The target is a DUF2623 domain-containing protein from Enterobacterales, possibly just one domain of it. The binder is a nanobody that meets it at a largely helical site.

Target sequence: MKNHFGDGILAGLQASTPQSMSDIRHYCDDYRRGYVCGYAHQRASLRGRQQAAFEAGQLCRRYGLMRDIVAEFFTDVSNPSLVAWFYAGYNQSP

Starting nanobody: QVQLQESGGGLVQAGGSLRLSCAASGRTFSIKTMGWFRQAPGKEREFVAAILLAFGVTYDADSVKGRFAISRDNAKNTVYLQMNSLKPEDTAVYYCAALDEYTPRFDPSDVDYWGQGTQVTVSS

Here is the predicted structure of the unmutated complex.
């Protein structure tokens, strides 16, 4: 069954580098949010949760996603620094 | 060296609710994904829901979306399956599953650790 959020998660988990805007622009926001989440989870395996949250913030901005909706995935009462890392990534240009 | 123990199953009327629990013990630091499968008599095990543990992202099968919600207790390596608006077709043995990898959706052959199962029976 087609689930755009779940399809995004699978794609993000498998990505060695983030999809370009020319590719991701063809997908809805649910897919893009899933993609950011999946990418963050696999990056957490490689670089730890703080770095993964930071990179998710960068992708959230790059993909034009609503910051506060995506930030909810990084809001963890047991580790409140995670969402701070997310916002730091979002605020860092290009 | 990971043990999964389900609880919370039982008999419930259609339209009712149940909450299943799955407690993980042993060497749980490697677990990245937890989830639920179910198996009705004469059927194959069917994926129900998963939670990816690094950030708590969840994924539900279409057949239960909007009715079931997977969640977790970070302090105890316990996941829950809240089952609402139950239908007779939800009658099955529900199995807790755990994986050493992140994935929102997986086959039974991908599961690293299984629980023993808990029976849920929904009467009409």
């Amino acid at each position: 069954m087609k689930n755009h959020f779940g399809d995004g998660i699978l794609a993000g988990l498998q990505a060695s580098t983030p999809q370009s805007m020319s590719d991701i622009r063809h997908y809805c926001d649910d897919y893009r949010r899933g993609y950011v989440c999946g990418y963050a989870h696999q990056r957490a395996s490689l670089r730890g949760r703080q770095q993964a949250a930071f990179e998710a913030g960068q992708l959230c901005r790059r993909y034009g996603l609503m910051r506060d909706i995506v930030a909810e995935f990084f809001t963890d009462v047991s580790n409140p620094s995670l969402v701070a890392w997310f916002y730091a990534g979002y605020n860092q240009s290009p | 060296q990971v043990q999964l123990q389900e609880s919370g199953g039982g008999l419930v009327q259609a339209g009712g609710s149940l909450r299943l629990s799955c407690a993980a013990s042993g060497r749980t630091f490697s677990i990245k994904t937890m989830g639920w499968f179910r198996q009705a008599p004469g059927k194959e095990r069917e994926f129900v829901a998963a939670i990816l543990l690094a950030f708590g992202v969840t994924y539900d099968a279409d057949s239960v979306k909007g009715r079931f919600a997977i969640s977790r207790d970070n302090a105890k390596n316990t996941v829950y399956l809240q089952m609402n608006s139950l239908k007779p077709e939800d009658t099955a043995v529900y199995y807790c599953a755990a994986l050493d990898e992140y994935t929102p959706r997986f086959d039974p052959s991908d599961v690293d650790y299984w629980g023993q199962g808990t029976q849920v029976t929904v009467s009409s």

The site offers a hydrophobic patch around Phe73, Phe74 and Leu82, a greasy stretch at Ile9, Leu10 and Leu13, and polar residues such as His41 and Ser45. Numbering is sequential along each chain, not by an antibody scheme. All structures and outcomes here come from computation, not experiment. Each round mutates the parent sequence, the best design so far.

## Round 1

The binder's Tyr59, in CDR2, rests on target Asn3 and Gly6, and its Pro104, in CDR3, on Ile9 and Leu10. Does Y59K+P104N make a better binder?

Result: No, a far poorer one is predicted, with no reliable placement on the target. Replacing both rings with polar chains probably sacrifices packing, though the blame cannot be divided.

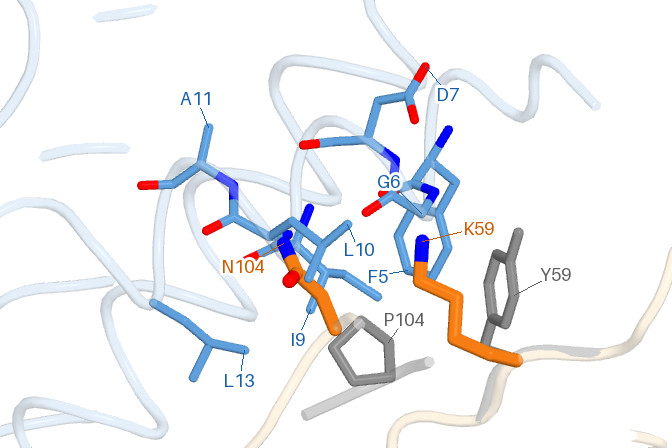
Y59K+P104N overlaid on the earlier pose near Gly6, Ile9 and Leu10, with old side chains gray, new ones orange and target residues blue. Each close-up shows one of several predicted models, with close polar atoms joined by dashes; a bond that most other predictions lack is treated as absent in the text.

## Round 2

The binder's Phe29, in CDR1, has no steady contact, while Arg105, in CDR3, forms a salt bridge with target Asp7. Would you expect F29S+R105N to destabilise the complex?

Result: Yes, it is predicted to be less stable. The pose changes and neither new residue engages the target. Losing the charge pair may contribute.

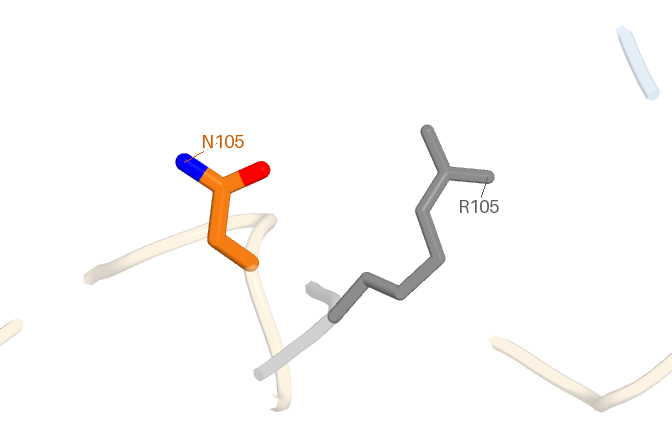
R105N, with the old binder overlaid on the new pose and no target residue close enough to draw.

## Round 3

True or false: R105N alone, removing that bridge to target Asp7, would outperform the parent sequence.

Result: False, it is predicted to underperform badly, and its position is uncertain. The starting pose seems to depend on the arginine's charge or reach.

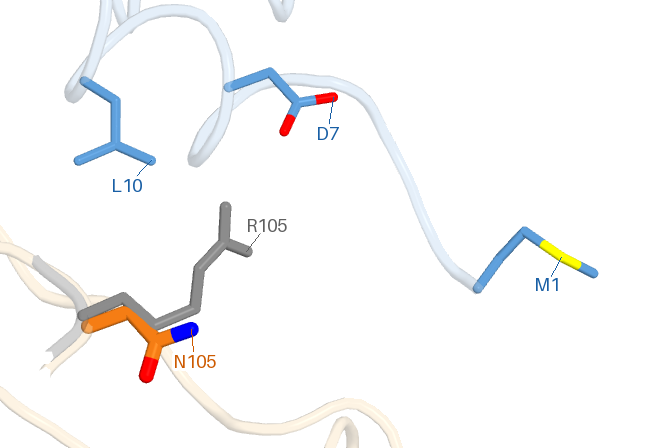
R105N near target Met1, Asp7 and Leu10.

## Round 4

The binder's Tyr102, in CDR3, lies against target Leu13 and His41, and Arg105 still pairs with Asp7. Could Y102K+R105N give a tighter hold?

Result: Yes, a tighter hold is predicted, and both mutations join the parent sequence. Lys102 has no steady contact, but Asn105 hydrogen-bonds to target Gln14 and Phe106 settles on Leu10. At target His41, the binder loses backbone hydrogen bonds from Leu52 and Phe55 and packing from Val57. Since R105N alone fares badly, Y102K makes the difference here, perhaps by letting CDR3 rearrange.

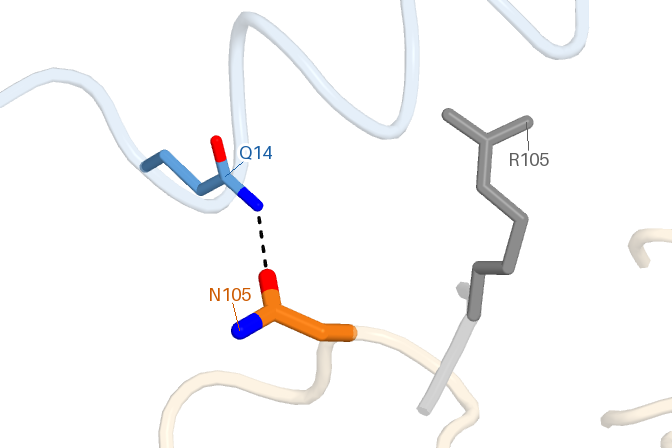
R105N near target Gln14, with the old binder overlaid on the new pose.

## Round 5

The binder's Phe55, in CDR2, nestles among target Ala40, His41, Ala44, Arg49, Ala52, Phe74 and Leu82. Does F55V leave binding intact?

Result: No, predicted binding is severely impaired, and no dependable pose emerges. Valine is probably too short to fill this pocket.

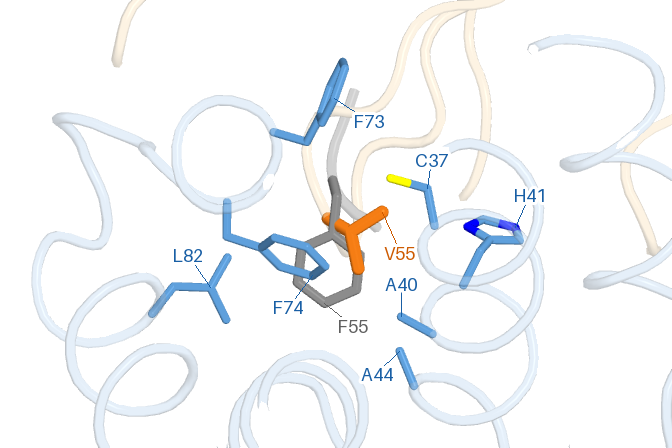
F55V near target Ala40, His41, Phe74 and Leu82.

## Round 6

The binder's Leu52, in CDR2, leans on target His41, and Phe106, in CDR3, on Leu10 and Leu13. Is L52E+F106W stronger, weaker or unchanged?

Result: Much weaker in the prediction, without a settled pose. A charge beside a greasy surface, an oversized ring, or both could be responsible.

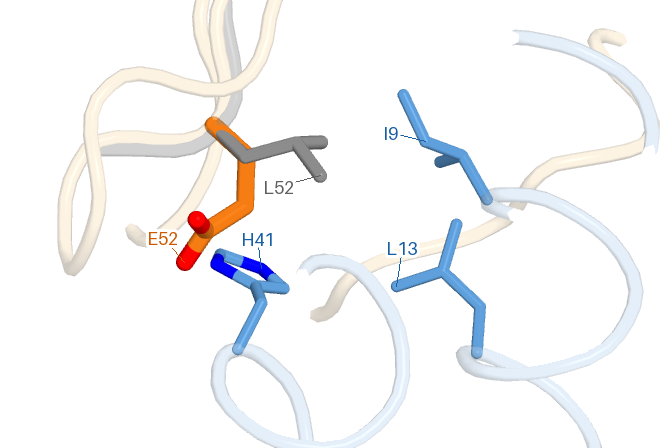
L52E overlaid on the earlier pose near target Ile9, Leu13 and His41.

## Round 7

The binder's Leu52 touches target His41, and Tyr59 now lies over Gly6 and Leu10. Is L52W+Y59H a better binder than the parent sequence?

Result: No, it is predicted to be far poorer and cannot be placed with confidence. Tryptophan may crowd the interface while histidine covers less of it, but neither is tested separately.

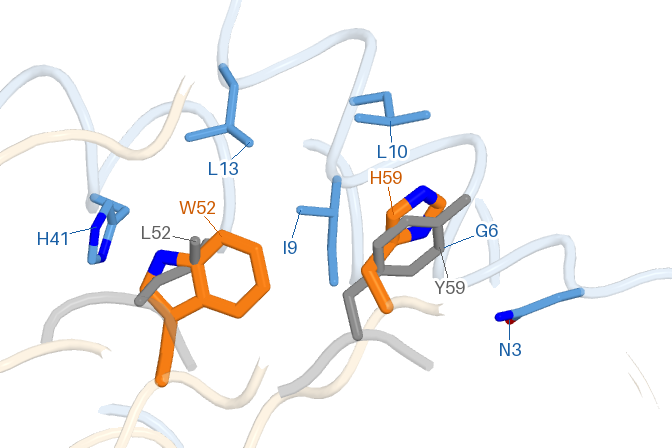
L52W+Y59H near target Gly6, Ile9, Leu10 and His41.

## Round 8

With the binder's Leu52 against target His41 and Pro104 against Leu13, would you expect L52Y+P104R to destabilise the complex?

Result: Yes, a large destabilisation is predicted. Tyr52 reaches target Ile9 and Leu13 as well as His41, while Arg104 only grazes Leu13 and Gln14. Losing proline's packing and rigidity may outweigh the added contacts, or the tyrosine may itself fit poorly.

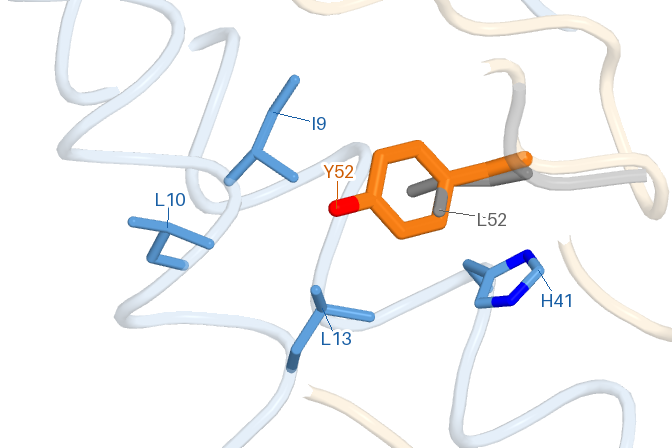
L52Y near target Ile9, Leu10, Leu13 and His41.

## Round 9

True or false: F55L, changing the binder's ring in the pocket by target Phe74 and Leu82, would outperform the parent sequence.

Result: False, it is predicted to fall far short, with no trustworthy pose. Leucine is hydrophobic too, so the pocket appears to need the flat ring's shape.

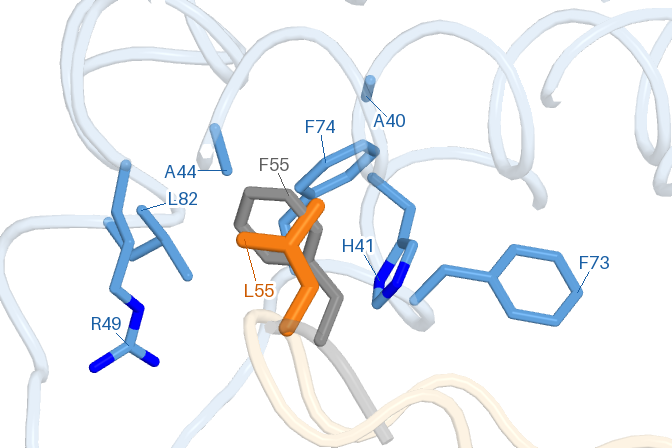
F55L near target His41, Arg49, Phe74 and Leu82.

## Round 10

The binder's Val57, in CDR2, tucks against target Phe5, Cys37 and Phe73. Could V57W tighten the hold?

Result: No, the predicted hold is far looser and the placement unreliable. A recess that suits valine probably lacks room for tryptophan.

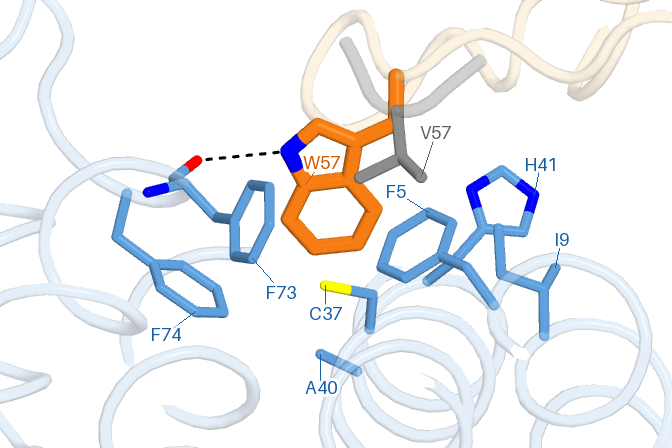
V57W near target Phe5, Cys37 and Phe73.

## Round 11

Does F55W, enlarging the binder's ring between target His41, Ala44 and Phe74, leave binding intact?

Result: No, it greatly impairs predicted binding, leaving the pose unresolved. With smaller and larger replacements both losing, the pocket seems closely matched to phenylalanine.

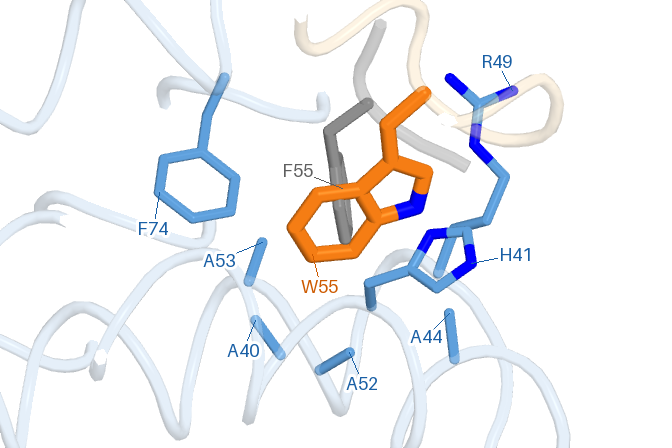
F55W near target His41, Ala44, Arg49 and Phe74.

## Round 12

The binder's Lys32, in CDR1, just brushes target His41 and Ser45. Does K32E belong under stronger, weaker or no change?

Result: Essentially no change is predicted, so Lys32 stays. Glu32 hydrogen-bonds to target Ser45, but at the interface's edge this may merely replace a bond to water.

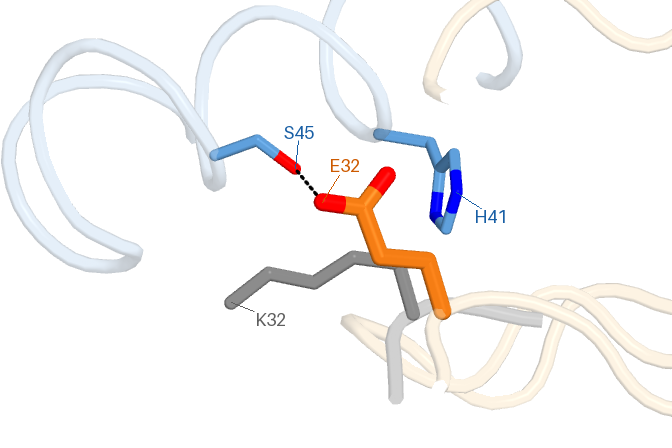
K32E near target His41 and Ser45.

## Round 13

The binder's Tyr59 covers target Gly6 and Leu10. Does Y59R make a better binder?

Result: No, a far poorer one is predicted, with no clear docking position. Glycine leaves a flat spot on the target helix, which a broad tyrosine ring probably covers better than a flexible, charged chain.

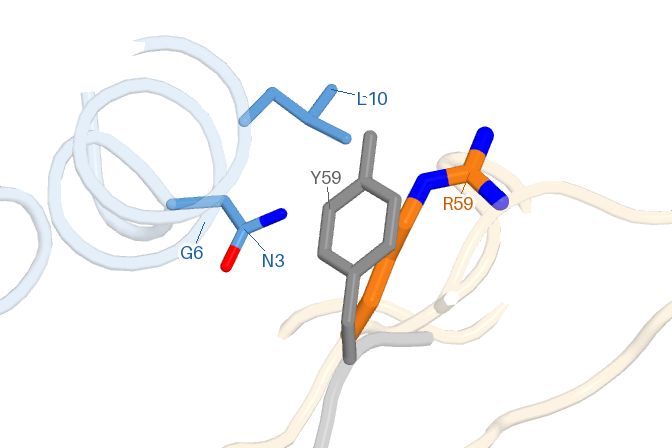
Y59R near target Asn3, Gly6 and Leu10.

## Round 14

The binder's Asp100, in CDR3, makes no lasting contact with the target. Would you expect D100P to destabilise the complex?

Result: No, the complex is predicted to be much more stable, and D100P enters the parent sequence. Pro100 makes no steady contact either, but Leu52 gains packing on target Ile9, Glu101 a hydrogen bond to Ser45, and Lys102 a backbone hydrogen bond to Gln14. Proline restricts the backbone and may hold the loop in a shape that suits the site.

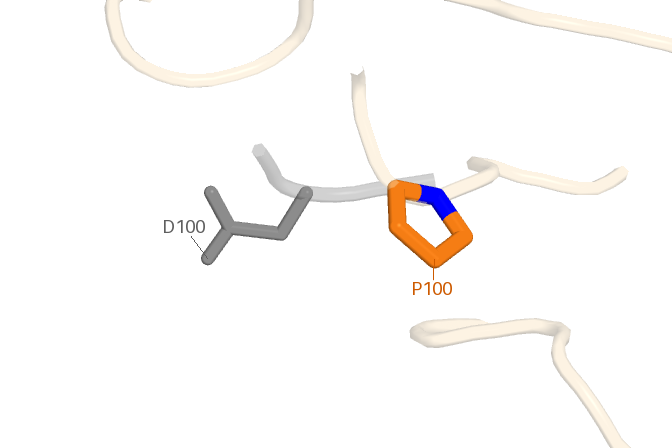
D100P, with the old binder overlaid on the new pose and no target residue close enough to draw.

## Round 15

The binder's Asn105 now only skims target Leu10. True or false: N105S would outperform the parent sequence.

Result: True, it is predicted to do better, and it is carried forward. Ser105 skims Leu10 just as lightly, so the contacts do not explain the gain.

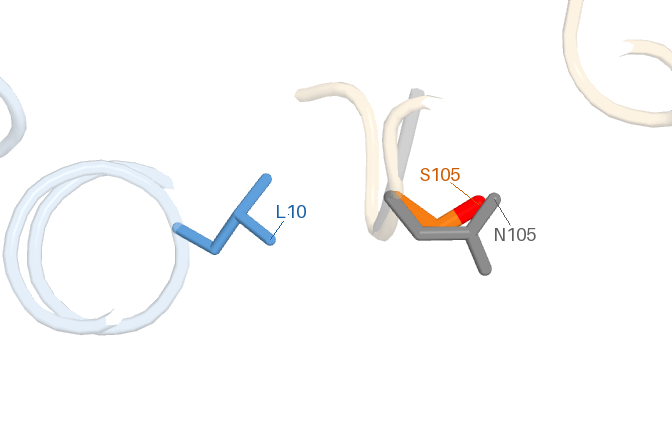
N105S near target Leu10.

## Round 16

The binder's Leu52 sits against target Ile9 and His41, and Glu101 hydrogen-bonds to Ser45. Could L52H+E101R give a tighter hold?

Result: No, a much looser hold is predicted, with no convincing pose. The pair may disturb hydrophobic packing, the Ser45 bond, or both.

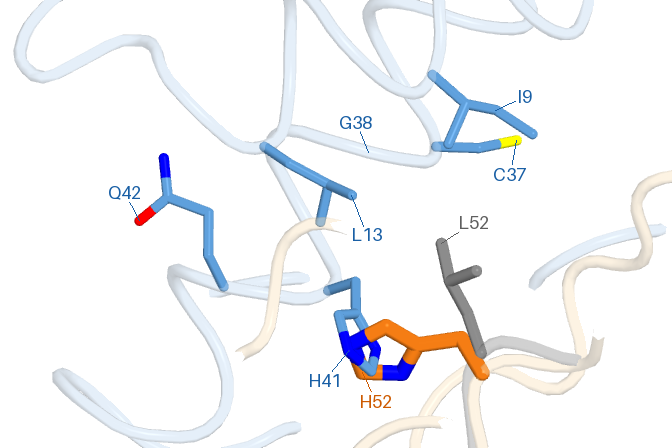
L52H overlaid on the earlier pose near target Ile9, Leu13 and His41.

## What does this target want?

The best design carries D100P+Y102K+R105S relative to the start. It is predicted to bind far better, with a confidently modelled interface.

Final nanobody: QVQLQESGGGLVQAGGSLRLSCAASGRTFSIKTMGWFRQAPGKEREFVAAILLAFGVTYDADSVKGRFAISRDNAKNTVYLQMNSLKPEDTAVYYCAALPEKTPSFDPSDVDYWGQGTQVTVSS

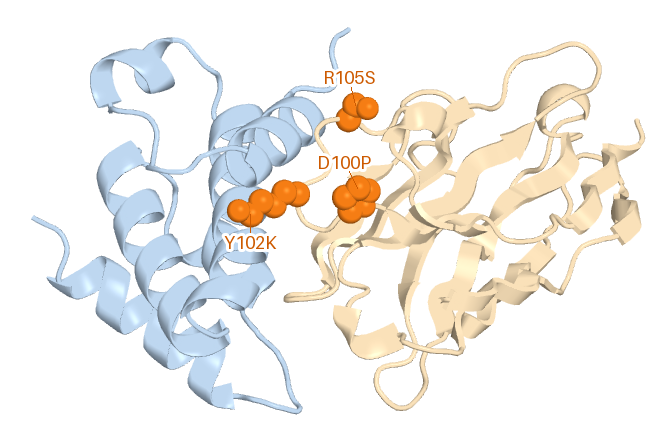
The final complex, with the target pale blue, the binder pale orange and side chains that differ from the start as orange spheres.

The predictions favor a closely fitted CDR2: phenylalanine at 55 in the pocket by target Phe74 and Leu82, compact valine at 57 against Phe5, Cys37 and Phe73, and tyrosine at 59 over Asn3 and Gly6. Leu52, against target Ile9 and His41, also seems worth keeping, as do Pro104 and Phe106, though these are only mutated in pairs.

In CDR3, they favor proline at 100, lysine at 102 and a small serine at 105, probably through loop shape. This arrangement has Glu101 bonding to target Ser45, backbone hydrogen bonds from Lys102 and Thr103 to Gln14, and Phe106 on Leu10. The salt bridge to Asp7 becomes dispensable once position 102 changes.

They argue against resizing Phe55, adding bulk at 57, placing a positive charge at 59, or counting on an extra peripheral hydrogen bond to improve binding.